# Shaping a nanobody against the RCK C-terminal domain of BPP1579

A lone histidine, set in a loop between two nearby phenylalanines, marks this site on the RCK C-terminal domain of BPP1579, an uncharacterized transporter from Bordetella parapertussis. All structures and binding outcomes here are computed, not measured.

Target sequence: PNVDDAGLTAFHPFDLRAYRVENPESIGKTVQQFRTRFPQYQVVNVERGDQLLGPSAETVLQQGDVVALGGRLEEMTANMGMLGPE

Starting nanobody: QVQLQESGGGLVQAGGSLRLSCTTSGFKSPIFVSSWFRQAPGEEREFVGAILSIFGSTDYADSVKGRFTISRDNAKNTFYLQMNSLKTEDTAVYYCAAVEVSIIPGGKIKLTQYWGQGTQVTVSS

Modelled complex:
């Protein structure tokens, strides 16, 4: 992304990726349940269609939701498919 | 429209403390990084510190580590810079900044950064 370095450098080597929720093990789970299972990731945003649901702990993941995750680069590649495809 | 507004600047004696506030409004998507920068006359803008909105991870410039602390109050849409043990070299205009995270068609991440107008901090001996 074309973002001036407004503090992003401070958190090297963090990465952000978006995932569509399709994995049956994640559907129906809350953001808090996801965080407990995968504490190495940060849920930054959840969107459903054009609606912003946000990263609230109580948000229940549904099939087709798009989740923005942050985490260290090596952790992002180690758990491919935990929510669904990129 | 997105706005960031600093407050709490002023004159303080060396060794003293000051707390800056940055009140945010108009964001349509979550803020990922909240940060502070400063600029003294004739110098380039300098990173001071930042906090991730999720889990509260922080980082600071070496020149302020141990003296400055960033925190957030999401209920008030405000983040803070607590400045302790101030030195004359901390004199500068302090700016807050925020990076918004949105998801656009195709599942792509869009990062947009915004800046406040600045607040003057003057540390006198």
């Amino acid at each position: 992304p074309n973002v001036d370095d407004a503090g992003l450098t401070a958190f090297h080597p963090f990465d952000l990726r978006a995932y569509r929720v399709e994995n049956p093990e994640s559907i129906g789970k809350t953001v808090q349940q996801f965080r407990t299972r995968f504490p190495q990731y940060q849920v930054v945003n959840v969107e459903r269609g054009d609606q912003l649901l946000g990263p609230s702990a109580e948000t229940v993941l549904q099939q087709g939701d798009v989740v923005a995750l942050g985490g260290r680069l090596e952790e992002m590649t180690a758990n491919m498919g935990m929510l669904g495809p990129e | 429209q997105v706005q960031l507004q600093e407050s709490g600047g002023g004159l303080v004696q060396a060794g003293g403390s000051l707390r800056l506030s940055c009140t945010t409004s108009g964001f349509k998507s979550p803020i990922f990084v909240s940060s502070w920068f400063r600029q003294a006359p004739g110098e380039e803008r300098e990173f001071v510190g930042a906090i991730l909105s999720i889990f509260g991870s922080t980082d600071y410039a070496d020149s302020v580590k141990g003296r400055f602390t960033i925190s957030r109050d999401n209920a008030k849409n405000t983040f803070y810079l607590q400045m302790n043990s101030l030195k004359t070299e901390d004199t500068a205009v302090y700016y807050c900044a925020a990076v918004e995270v949105s998801i656009i068609p195709g599942g792509k991440i869009k990062l947009t950064q915004y800046w406040g107008q600045g607040t003057q901090v003057t540390v006198s001996s």

Numbering runs sequentially along each chain, with no antibody scheme. Each variant is compared with its parent, the best design up to that point.

## Variant 1

Q: The starting nanobody has no reliable modelled position on the target, so its contacts are unknown. Can a variant with glutamine 113 to asparagine, in CDR3, out-bind it?

A: No, it is predicted to tie. The variant cannot be placed reliably either, and shortening this amide side chain makes no evident difference. The starting design remains the parent.

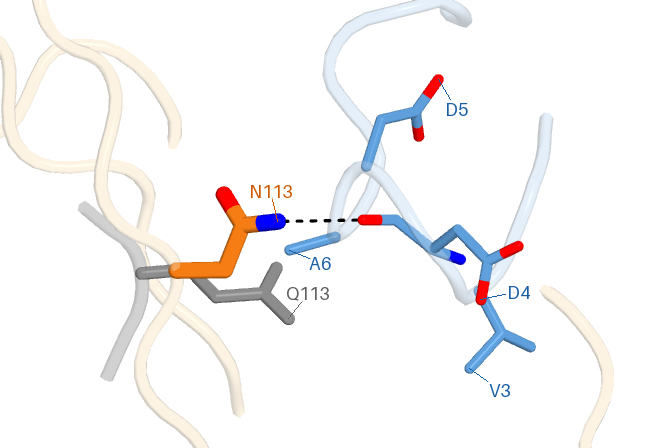
Glutamine 113 to asparagine, with the old side chain gray, the new one orange, and target Val3, Asp4, Asp5 and Ala6 blue. Each close-up shows one of several predicted models, with close polar atoms joined by dashes; the text follows the consensus of the predictions, so the two can differ.

## Variant 2

Q: What is the expected binding outcome of valine 101 to leucine, glycine 107 to leucine and lysine 108 to arginine, all at CDR3 positions with no established contacts?

A: Probably improved binding, and this becomes the parent. The nanobody now settles on the target, with its Leu101 against target Leu16 and Val44, and its Leu107 against target Ala18, Tyr19, Arg20, Val66 and Glu86. Binder Arg108 finds no lasting partner. The leucines plausibly help by covering nonpolar parts of the target's strands, though this variant cannot separate the three replacements.

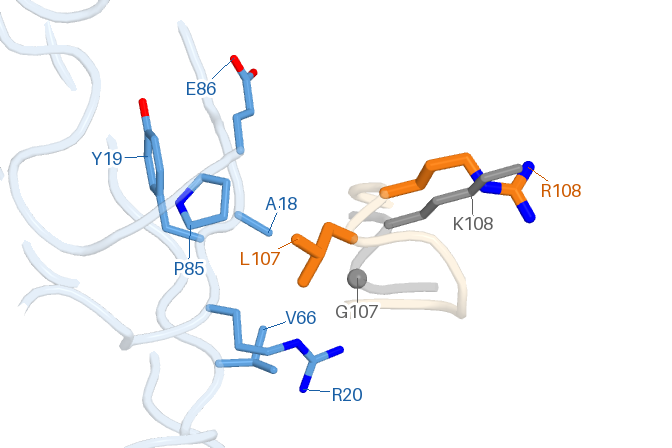
Glycine 107 to leucine and lysine 108 to arginine, with target Ala18, Tyr19, Arg20, Val66 and Glu86.

## Variant 3

Q: Binder Ser57, in CDR2, rests on target Phe11, while the two new leucines cover the strands. Would I regret ordering serine 57 to leucine together with leucine 101 to valine and leucine 107 to glycine?

A: Probably; predicted binding gets worse, and the parent stays. No dependable bound arrangement remains. Undoing both leucines is the likely cause, although the CDR2 replacement could contribute. Keeping binder Arg108 is not enough here.

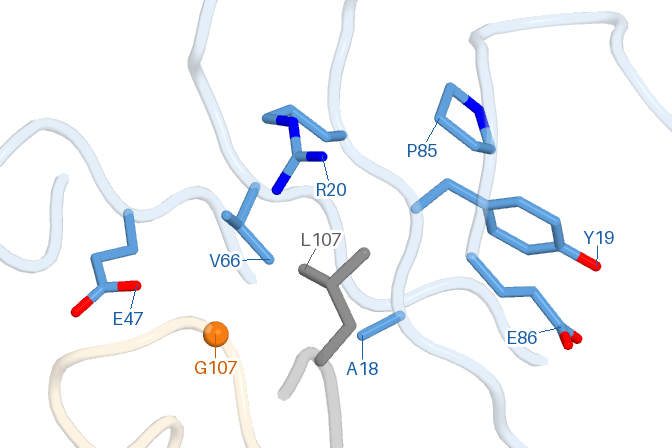
Leucine 107 to glycine, with target Ala18, Tyr19, Arg20, Val66 and Glu86.

## Variant 4

Q: Binder Phe32, in CDR1, touches target Leu8, Leu16 and Val44. Binder Ser57 and Gln113 touch target Phe11 and Ala6, respectively. Before I order phenylalanine 32 to tyrosine, serine 57 to leucine and glutamine 113 to aspartate, does the combination hurt binding?

A: No, it is computed to be essentially neutral, so the parent is kept. The nanobody sits differently, however. Its Tyr32 hydrogen-bonds to the backbone of target Asp15 and lies against Leu16, Val44 and Gly70, while its Leu57 only grazes the surface around target Phe14. Binder Asp113 forms hydrogen bonds along the target loop at Gly7, Thr9, Ala10 and His12. These bonds may only repay the cost of stripping water from the polar groups.

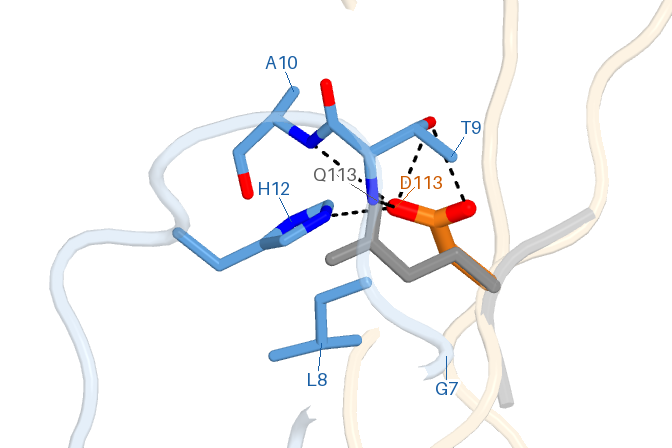
Glutamine 113 to aspartate, with the parent overlaid on the new pose beside target Gly7, Leu8, Thr9, Ala10 and His12.

## Variant 5

Q: Binder Leu107 covers the target patch around Ala18 and Val66. My colleague thinks leucine 107 to alanine weakens binding. Is that true?

A: Yes, the prediction sides with your colleague, and the loss is large. The nanobody no longer has a well-defined position, and the parent stays. This lone replacement shows that the side chain at 107 matters to the modelled interface. Alanine's methyl group is probably too short to reach the surface that leucine buries.

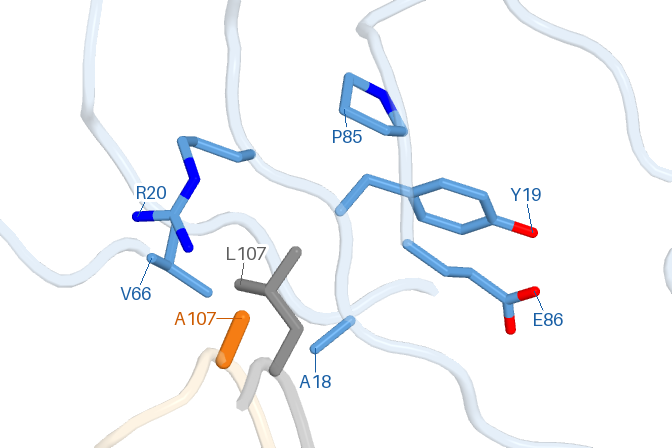
Leucine 107 to alanine, with target Ala18, Tyr19, Arg20, Val66 and Glu86.

## Variant 6

Q: Binder Phe32 meets target Leu8, Leu16 and Val44, and binder Ile54, in CDR2, meets target Gln42 and Val44. Can a variant with phenylalanine 32 to methionine and isoleucine 54 to aspartate out-bind the parent?

A: No, it is predicted to fall short and is set aside. Its placement is too uncertain to assign contacts. Putting a charged aspartate near nonpolar target Val44 could be costly, but exchanging a rigid ring for flexible methionine may also play a part.

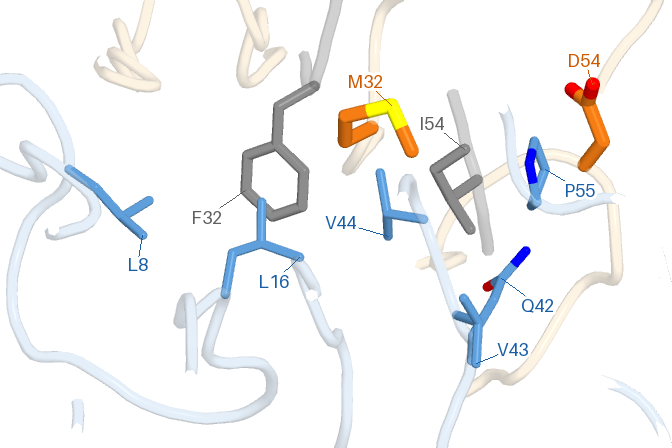
Phenylalanine 32 to methionine and isoleucine 54 to aspartate, with target Leu8, Leu16, Gln42 and Val44.

## Variant 7

Q: Binder Pro30, in CDR1, lies against target Asn45 and Leu52. What should I expect from proline 30 to lysine?

A: Probably diminished binding, according to the model, so the parent stands. The nanobody takes a different orientation, in which Lys30 holds no consistent contact. A long, charged side chain probably prefers water to the surface that compact proline covers.

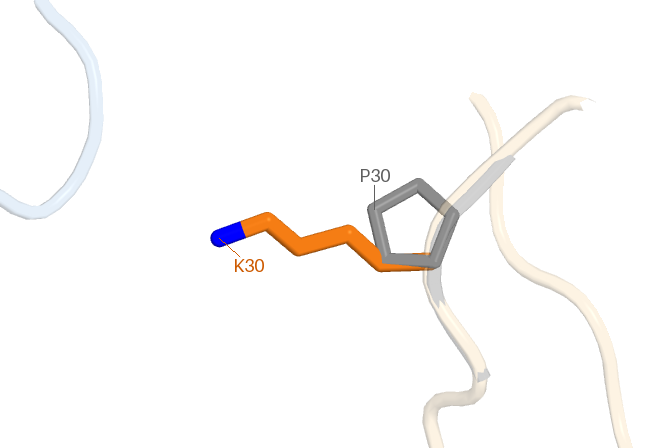
Proline 30 to lysine, with the parent overlaid on the new pose and no target residue near enough to draw.

## Variant 8

Q: In CDR3, Ile103 touches target Ala18, Glu47, Val66 and Ala68, overlapping the patch under binder Leu107. Is isoleucine 103 to tryptophan plus leucine 107 to phenylalanine something I'd regret ordering?

A: Probably; modelled binding weakens, and neither replacement is kept. Trp103 retains those neighbours and adds target Leu52, but binder Phe107 holds only target Val66. The nanobody shifts, gaining contacts with target Phe11, Phe14 and Gly70 while losing others with Asn45 and Leu8 and a hydrogen bond to Ala6. Two aromatic rings may be too bulky to share this patch.

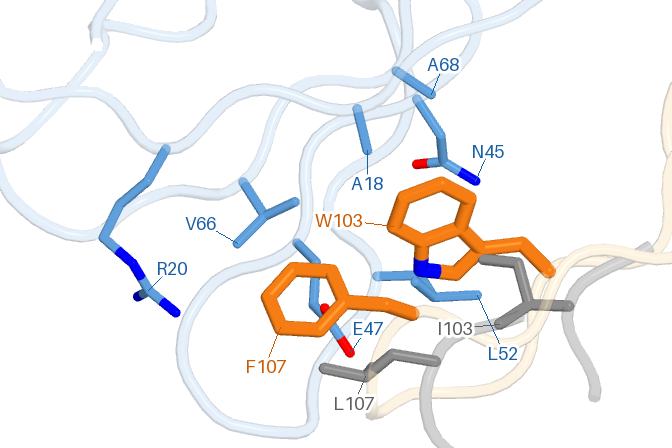
Isoleucine 103 to tryptophan and leucine 107 to phenylalanine, with the parent overlaid on the new pose near target Ala18, Glu47, Leu52, Val66 and Ala68.

## Variant 9

Q: Binder Phe32 sits against target Leu8, Leu16 and Val44, whereas Ser102, in CDR3, has no regular partner. Before phenylalanine 32 to tyrosine and serine 102 to arginine go on the order sheet, does the pair hurt binding?

A: No, it is actually predicted to help, and this becomes the parent. Binder Tyr32 hydrogen-bonds to His12, the target's lone histidine, and rests against it and Leu16. Binder Arg102 makes no persistent contact. The nanobody shifts, bringing its Ser57 onto target Phe14 and its Leu111 onto target Val3, and giving up contacts with target Ala6 and Phe11.

The new hydrogen bond is a tempting explanation, but tyrosine also appears in the neutral variant 4. Arginine or the shift itself could matter as much.

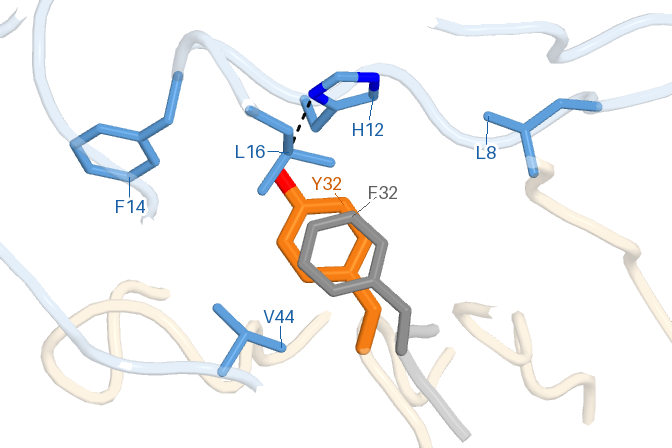
Phenylalanine 32 to tyrosine, with target Leu8, His12, Phe14, Leu16 and Val44.

## Variant 10

Q: Binder Ile54 now contacts target Phe14, Gln42 and Gly70. Ser29 in CDR1 just brushes target Leu52, and Lys110 in CDR3 brushes target Asp4. Is it true, as my colleague thinks, that combining serine 29 to phenylalanine, isoleucine 54 to asparagine and lysine 110 to histidine gives poorer binding?

A: Yes, predicted binding is far poorer, and the parent is retained. No trustworthy complex emerges. Ile54 is the most engaged of the three original residues, and variant 6 also suffers when it turns polar. That suggests a need for a nonpolar side chain there, though neither variant tests it alone.

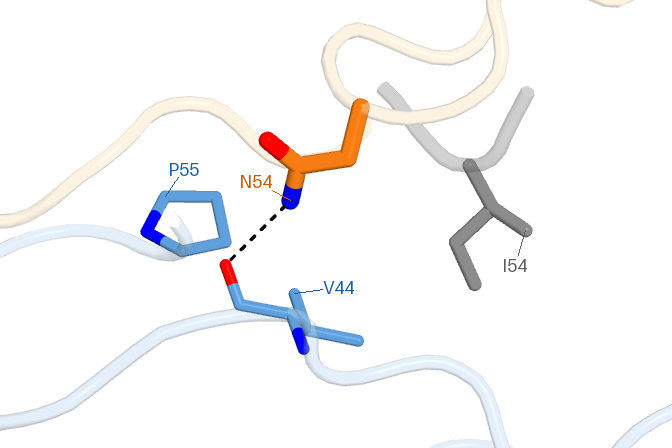
Isoleucine 54 to asparagine, with the parent overlaid on the new pose near target Val44 and Pro55.

## Variant 11

Q: Binder Ser57 lies against target Phe14. Can a variant with only serine 57 to leucine out-bind the parent?

A: No, the two tie in the prediction, and serine stays. Leucine touches the same phenylalanine. Elsewhere, binder Ile103 reaches target Asn45 and binder Lys110 forms a salt bridge with target Asp4, without net benefit. Position 57 may be too peripheral for extra nonpolar bulk to pay off.

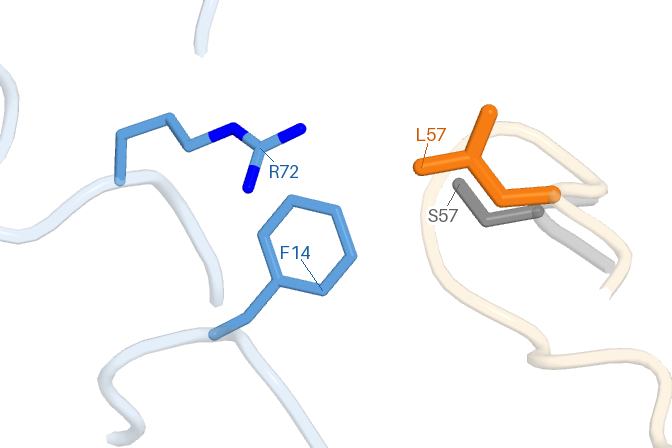
Serine 57 to leucine, with target Phe14 and Arg72.

## Variant 12

Q: Binder Tyr32 hydrogen-bonds to target His12 and leans on Leu16. What is the expected outcome of tyrosine 32 to threonine?

A: Probably unchanged binding, as computed, so the parent keeps its tyrosine. Threonine only skims target Phe11 and Val44. The nanobody shifts, gaining contacts with target Ala6 and Phe11 and losing others with Phe14, Gln42 and Val44. This exchange may make up for the missing ring, and the bond to target His12 appears dispensable.

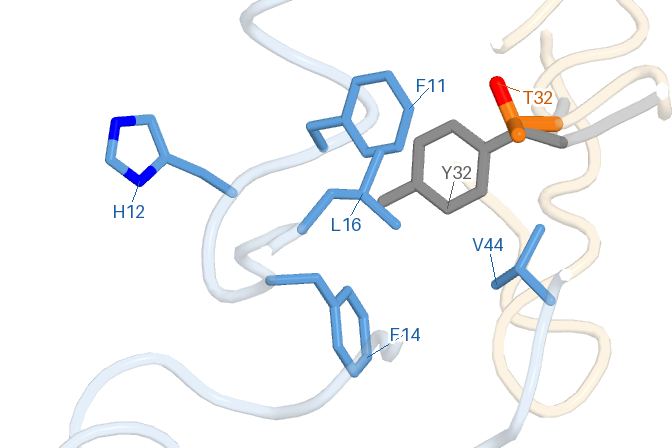
Tyrosine 32 to threonine, with target Phe11, His12, Phe14, Leu16 and Val44.

## Variant 13

Q: Binder Lys28, in CDR1, makes only glancing contact with target Leu52. Would I regret ordering lysine 28 to tyrosine?

A: No, it improves predicted binding and is carried forward. Tyr28 hydrogen-bonds to the backbone of target Asp50. A stiff ring may present a polar group at this edge of the site more readily than flexible lysine does.

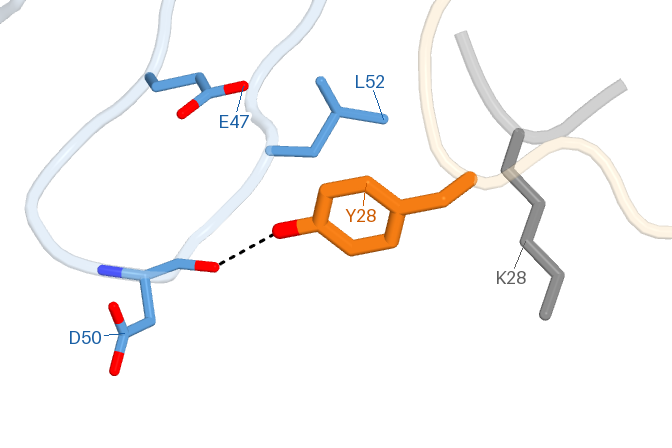
Lysine 28 to tyrosine, with target Glu47, Asp50 and Leu52.

## Variant 14

Q: Binder Pro30 rests on target Asn45. Before I order proline 30 to valine, tell me: does it hurt binding?

A: No, it is expected to help, and valine is kept. Val30 still meets target Asn45, which now also hydrogen-bonds to binder Ser29, and binder Phe55 reaches target Gly71. Valine stays compact while removing proline's backbone constraint, perhaps letting CDR1 settle better. Binder Ile54 loses target Val44, and binder Tyr28 loses its bond to target Asp50, so that bond is apparently not essential.

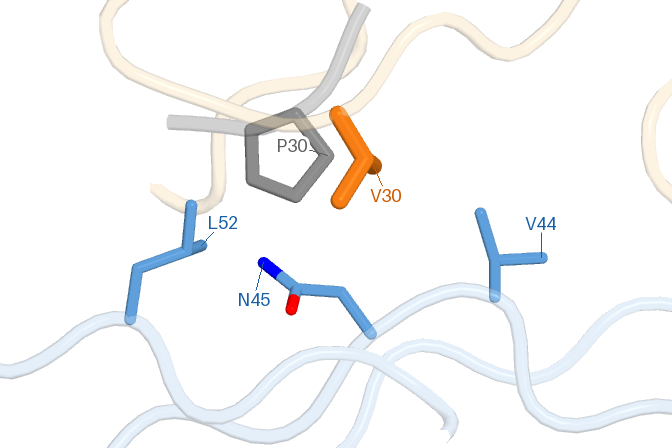
Proline 30 to valine, with target Val44, Asn45 and Leu52.

## What this target wants from a binder

Variant 14 is the best design overall, with far better predicted binding than the start and an interface modelled with moderate confidence. It carries the replacements that give Tyr28, Val30, Tyr32, Leu101, Arg102, Leu107 and Arg108.

Final nanobody: QVQLQESGGGLVQAGGSLRLSCTTSGFYSVIYVSSWFRQAPGEEREFVGAILSIFGSTDYADSVKGRFTISRDNAKNTFYLQMNSLKTEDTAVYYCAAVELRIIPGLRIKLTQYWGQGTQVTVSS

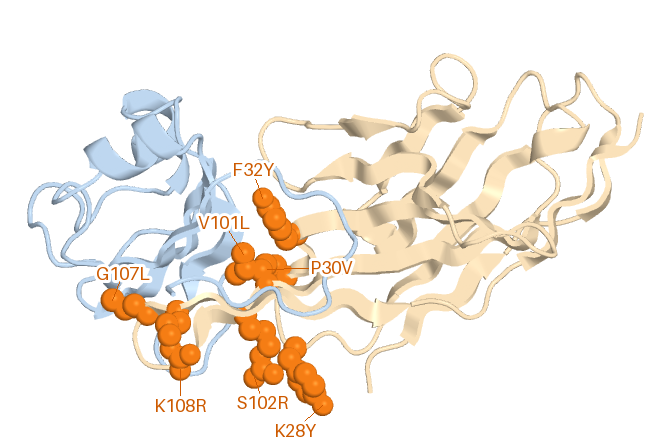
The final complex, with the target pale blue, the nanobody pale orange, and side chains that differ from the start as orange spheres.

The predictions favor medium-sized aliphatic CDR3 side chains over the target's strands: Leu101 on target Leu16 and Val44, Ile103 on target Val66 and Ala68, and, best supported, Leu107 on target Ala18 and Val66. Binder Ile109 and Leu111 add backbone hydrogen bonds to the target's N-terminal stretch, and binder Gln113 bonds to target Thr9 and Ala10. In CDR2, nonpolar Ile54 and Phe55 cover target Phe14 and Gln42.

In CDR1, the predictions favor tyrosine at 28 and compact valine at 30, while 32 accepts tyrosine or threonine. Leucine at binder position 57 brings no predicted gain. They argue against alanine at 107 and lysine at 30 and, less certainly, against polar residues at 54 or paired aromatic rings at 103 and 107.